# Stepwise editing of a minibinder against an At1g61320/AtMIF1 LRR domain-containing protein

Target, the At1g61320/AtMIF1 LRR domain-containing protein from Triticeae: MRSLTNLSLSFVHITGDELGFLLSSSFSLEQLDLSCCSEIISLKIPCLQHLMCLKVSKCDILQVIESKAPNISSFHFNGDQQVQLLLGESLQLKKITISHSCVLRYARVMLPSTIPNLETLTIYSVLDEMDSPPMLPSKFVHLKYLNIKIPRWTFPPACDILLFISFLDACPCLETFHLHVSNCPCCNIY

Starting binder: MKSIYIVRTFKVKDLEEAKKYLKKSLEALEDIEISGLYFEIIDENGDILIKIESKEELKEFVESL

All structures and effects on binding described here were computed rather than measured.

## Round 1

Introducing Ser25Leu and Ala28Phe greatly impaired predicted binding relative to the parent sequence, the best design at each stage. On the binder's first helix, Ser25 had grazed target Ile161 and Ala28 had rested against target Leu162. No reliable complex emerged, possibly because the larger side chains crowded the target helix.

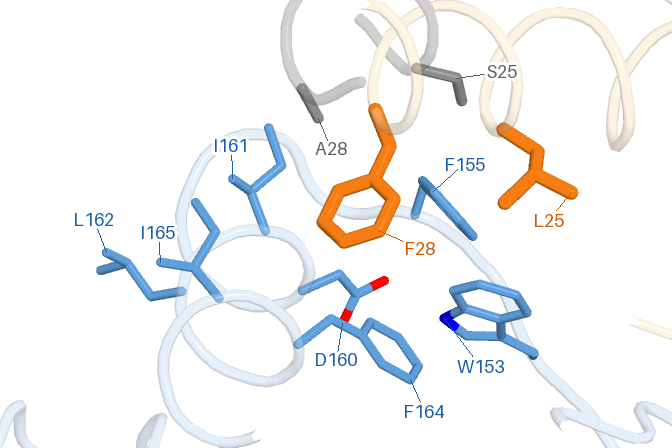
Ala28Phe and Ser25Leu near target Ile161 and Leu162, with old side chains gray, new ones orange and target residues blue. Each close-up shows one of several predicted models, with close polar atoms joined by dashes; a bond that most other predictions lack is treated as absent in the text.

## Round 2

Per the model, Lys11Tyr enhanced recognition, and it was carried forward. The lysine, on the binder's first strand, had only brushed target Asn183 and Pro185. Tyrosine lay against both and Cys184, and formed a backbone hydrogen bond to Asn183, while binder Thr9 gained hydrogen bonds to target Ser182 and Asn183. The broad ring probably steadied the strand against this loop.

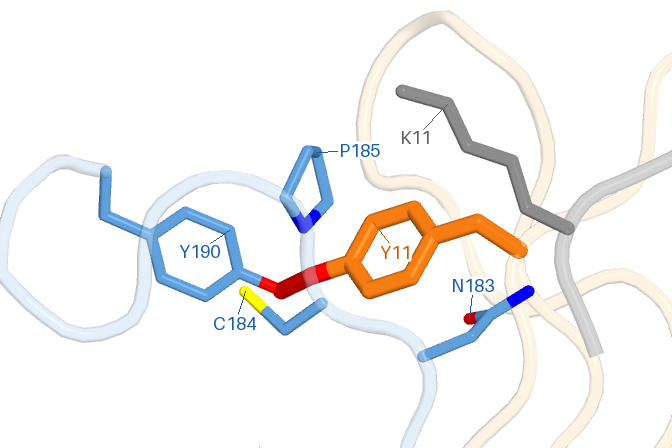
Lys11Tyr with target Asn183, Cys184 and Pro185.

## Round 3

As a result of Ile4Met, Tyr21Val and Ala28Lys, much predicted affinity was lost. Binder Ile4 had nestled against target Phe164, Leu168 and Phe177, Tyr21 against target Pro157 and Ala158, and Ala28 against target Ile161. Disturbing these nonpolar contacts together may explain why no dependable pose was found.

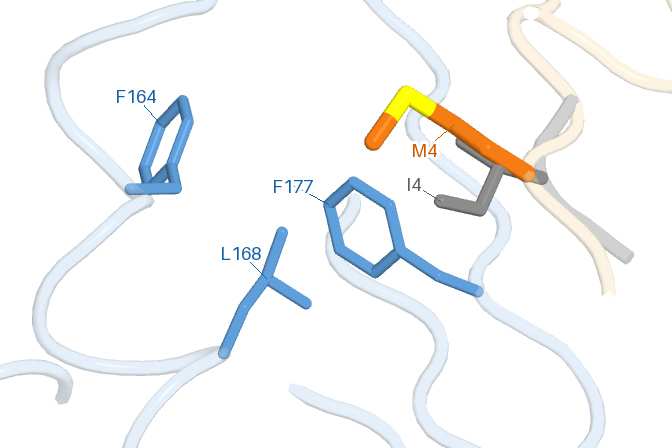
Ile4Met with target Phe164, Leu168 and Phe177.

## Round 4

The Lys2Pro, Thr9Ile variant had higher predicted affinity and became the parent sequence. In the binder's opening loop, proline kept the contact with target Leu174 and added Glu175. Ile9 preserved the main-chain hydrogen bonds to target Val181, Ser182 and Asn183, so the threonine hydroxyl seemed dispensable. Neither edit could be credited alone.

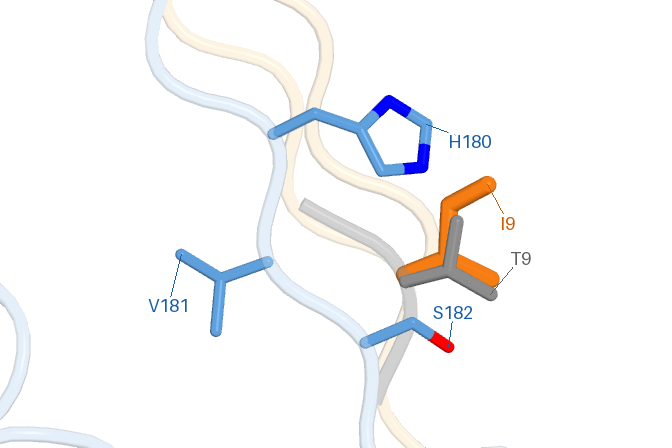
Thr9Ile with target His180, Val181 and Ser182.

## Round 5

After Ile4Glu, Ile6Met and Phe10Gln, modelled binding deteriorated sharply, leaving no credible complex. Binder Ile6 had only skimmed target Leu179, but Ile4 had engaged target Leu168 and Phe177, and Phe10 target Trp153, Pro157, Val181 and Asn183. Polar side chains presumably suited these largely hydrophobic patches poorly.

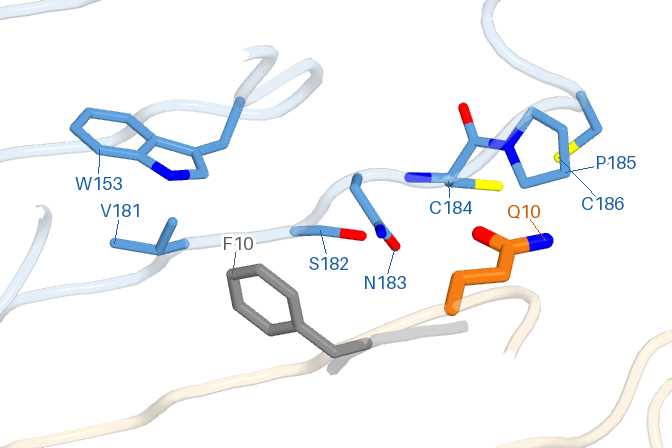
Phe10Gln, with the variant laid onto the earlier design's pose, near target Trp153, Val181 and Asn183.

## Round 6

With Val7Glu and Lys20Arg, the binder was predicted to bind about as tightly, and the parent sequence stood. Glu7 maintained the strand pairing with target Leu179 and Val181 and added a hydrogen bond to target His180, without evident benefit. Binder position 20 made no lasting contact in either form.

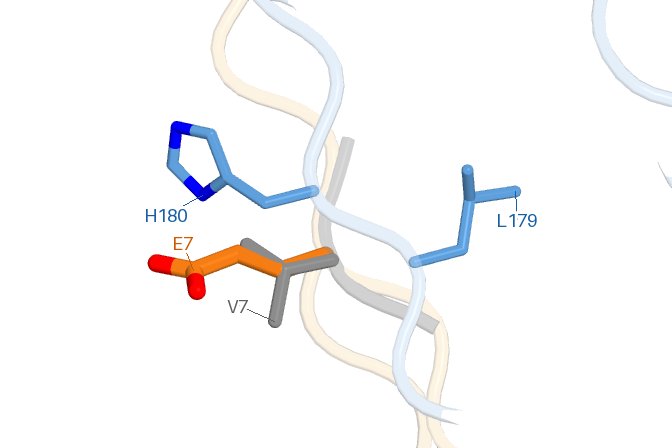
Val7Glu with target Leu179 and His180.

## Round 7

Introducing Arg8Leu, Phe10Trp and Leu29Lys severely impaired predicted binding, and no trustworthy pose remained. Binder Arg8 had formed a salt bridge with target Asp160, whereas Leu29 had no stable target contact. Tryptophan may have been too large for the site Phe10 occupied beside target Pro157 and Val181, although it was not tested alone.

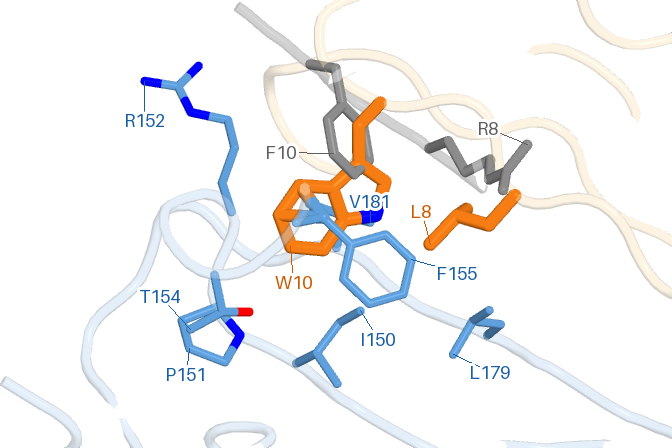
Phe10Trp and Arg8Leu near target Phe155, Leu179 and Val181.

## Round 8

Per the model, Tyr5Phe with Ile6Val impaired recognition. Binder Phe5 still lay against target Thr176 and His178 and kept its backbone pairing, while Val6 still grazed target Leu179. Binder Phe10 lost touch with target Trp153, but the contacts at the edited positions did not explain the decline.

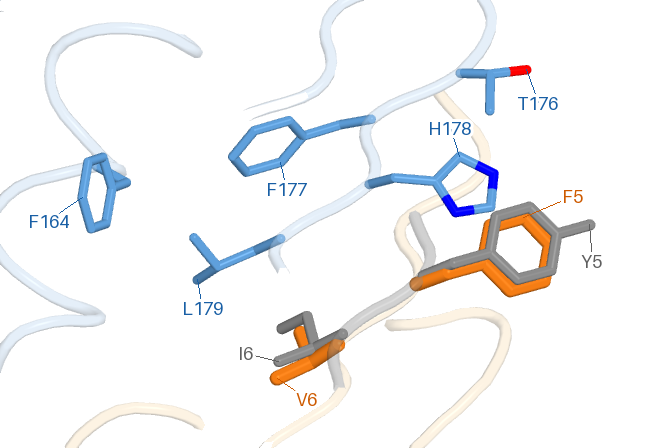
Tyr5Phe and Ile6Val with target Thr176, His178 and Leu179.

## Round 9

As a result of Arg8Lys, Tyr11Thr and Ser25Ile, predicted affinity fell. Binder Lys8 retained the salt bridge to target Asp160, and Ile25 gained packing with target Ala158 and Ile161. Thr11, however, only hydrogen-bonded to target Asn183, giving up the ring's coverage of that loop, and binder Phe10 lost target Val181 and Asn183. These losses plausibly outweighed the gains.

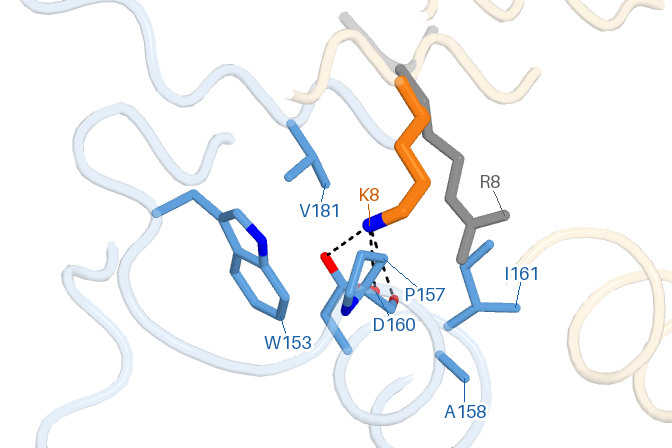
Arg8Lys with target Pro157, Asp160 and Val181.

## Round 10

The Arg8Gln, Leu29Ile variant had similar predicted affinity and was not adopted. Binder Gln8 stayed against target Ile161 without the salt bridge to Asp160, and Ile29 lightly touched target Ile161 and Ile165. The salt bridge therefore seemed inessential.

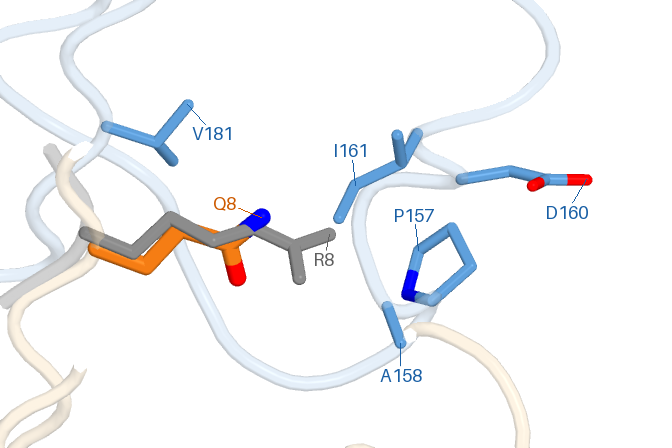
Arg8Gln with target Asp160 and Ile161.

## Round 11

After Arg8Gln and Ala28Asp, modelled binding improved, and both were kept. Binder Gln8 gave up the salt bridge and only brushed target Ile161 and Val181. Position 28 shifted from target Ile161 to Leu162, bringing its new negative charge near target Asp160, which would ordinarily be unfavorable. The benefit may instead have come from binder Phe10 and Val12 newly meeting target Phe155.

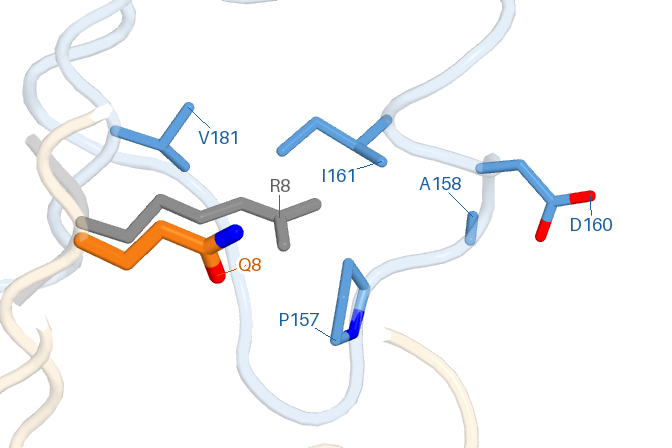
Arg8Gln with target Asp160, Ile161 and Val181.

## Round 12

With Ser3Lys, Val7Glu and Glu40Lys, the binder was predicted to bind more tightly, giving a new parent sequence. Binder Lys3 preserved the backbone pairing with target Glu175 and Phe177, and Lys40, on the second strand, had no persistent target contact. Glu7 again hydrogen-bonded to target His180, which binder Ile9 now also touched. Since Val7Glu had brought no clear gain in round 6, the added positive charges or the changed background may have mattered.

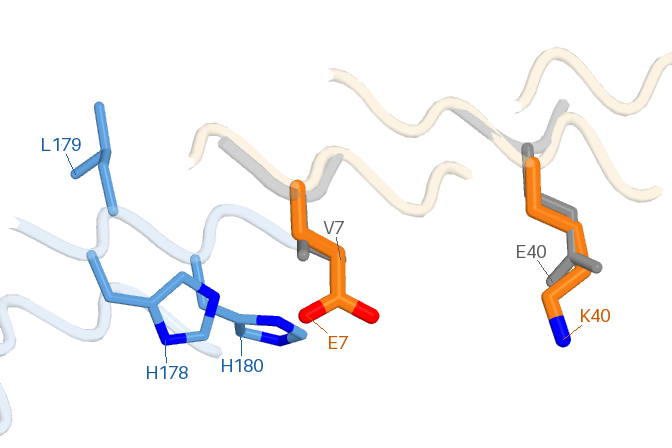
Val7Glu and Glu40Lys, shown with target His178, Leu179 and His180.

## Round 13

Introducing Phe10Thr and Val12Ala greatly impaired predicted binding. Binder Phe10 had spanned target Phe155, Pro157, Val181, Ser182 and Asn183, whereas threonine reached only Ala158. Ala12 lost the valine's contact with target Phe155. The smaller side chains evidently left this patch poorly covered.

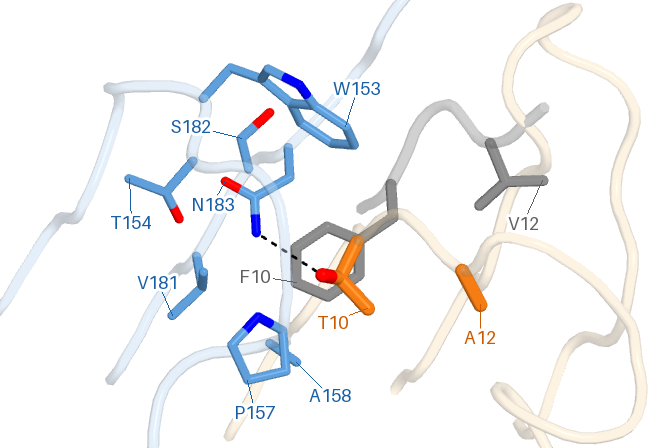
Phe10Thr and Val12Ala near target Pro157, Ala158 and Val181.

## Round 14

Per the model, Tyr5Met, Phe10Tyr and Glu17Ala strongly impaired recognition, with no convincing bound arrangement. Binder Tyr5 had covered target Thr176 and His178, and Glu17 had leaned on target Phe155 and Pro156. Losing those surfaces, or adding a hydroxyl in the mostly nonpolar site of binder Phe10, could have been responsible.

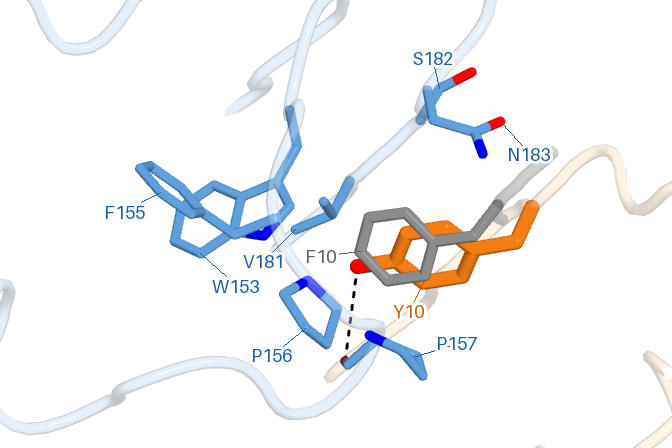
Phe10Tyr with target Phe155, Pro157 and Val181.

## Round 15

As a result of Ala18Val and Asp28Gly, predicted affinity dropped steeply. Binder Val18 still met target Phe155, but Gly28 scarcely reached target Leu162, and binder Phe10 lost target Pro157. Removing the charge near target Asp160 did not compensate. Glycine may have loosened the binder helix, or valine may have displaced neighboring contacts.

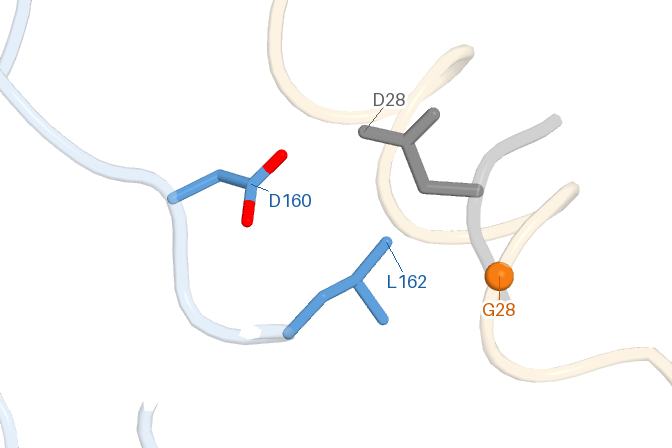
Asp28Gly with target Asp160 and Leu162.

## Round 16

The Ala18Thr, Ile32Leu variant had lower predicted affinity and was set aside. In a binder loop, Leu32 packed more fully against target Ile165, but Thr18 only skimmed target Phe155. As in round 15, binder Phe10 lost target Pro157 and Ile9 lost target His180 and Ser182, suggesting that a branched residue at position 18 shifted the interface.

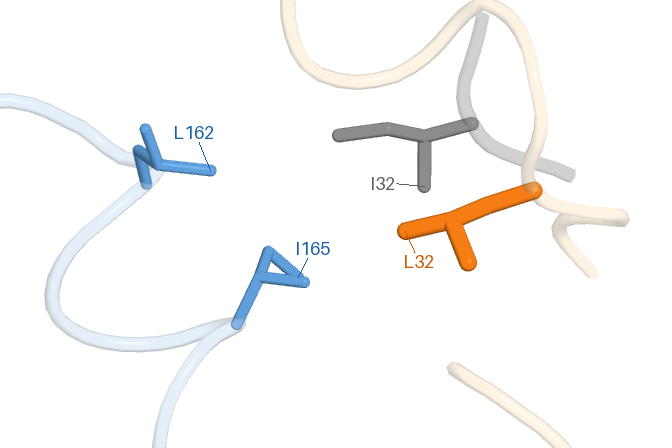
Ile32Leu with target Leu162 and Ile165.

## Final design and what the predictions favor

The best design came from round 12 and carried Lys2Pro, Ser3Lys, Val7Glu, Arg8Gln, Thr9Ile, Lys11Tyr, Ala28Asp and Glu40Lys. It was predicted to bind far better than the starting binder, with a confidently modelled interface.

Final binder: MPKIYIEQIFYVKDLEEAKKYLKKSLEDLEDIEISGLYFKIIDENGDILIKIESKEELKEFVESL

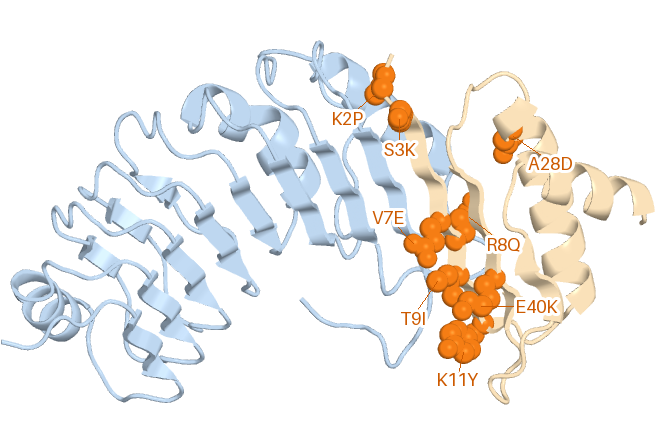
The whole final complex, with the target pale blue, the binder pale orange and side chains that differ from the start as orange spheres.

The predictions favored a binder strand whose backbone pairs with the target from Glu175 to Asn183. Along that strand, they favored isoleucine at position 4 against target Leu168 and Phe177, tyrosine at 5 over Thr176 and His178, phenylalanine at 10 among Phe155, Pro157 and Val181, and tyrosine at 11 against the Asn183 loop. Only the last was supported by an isolated edit. Glutamate at binder position 7 suited target His180, and position 8 needed no salt bridge.

Binder Val12, Glu17, Tyr21 and a small Ala18 completed the cover of target Phe155 to Pro157, while a short side chain, alanine or aspartate, suited position 28 beside target Leu162. The predictions disfavored variants that replaced binder Ile4 or Phe10, put a branched residue at 18, or placed phenylalanine, lysine or glycine at 28, although each of these edits was tested only alongside others.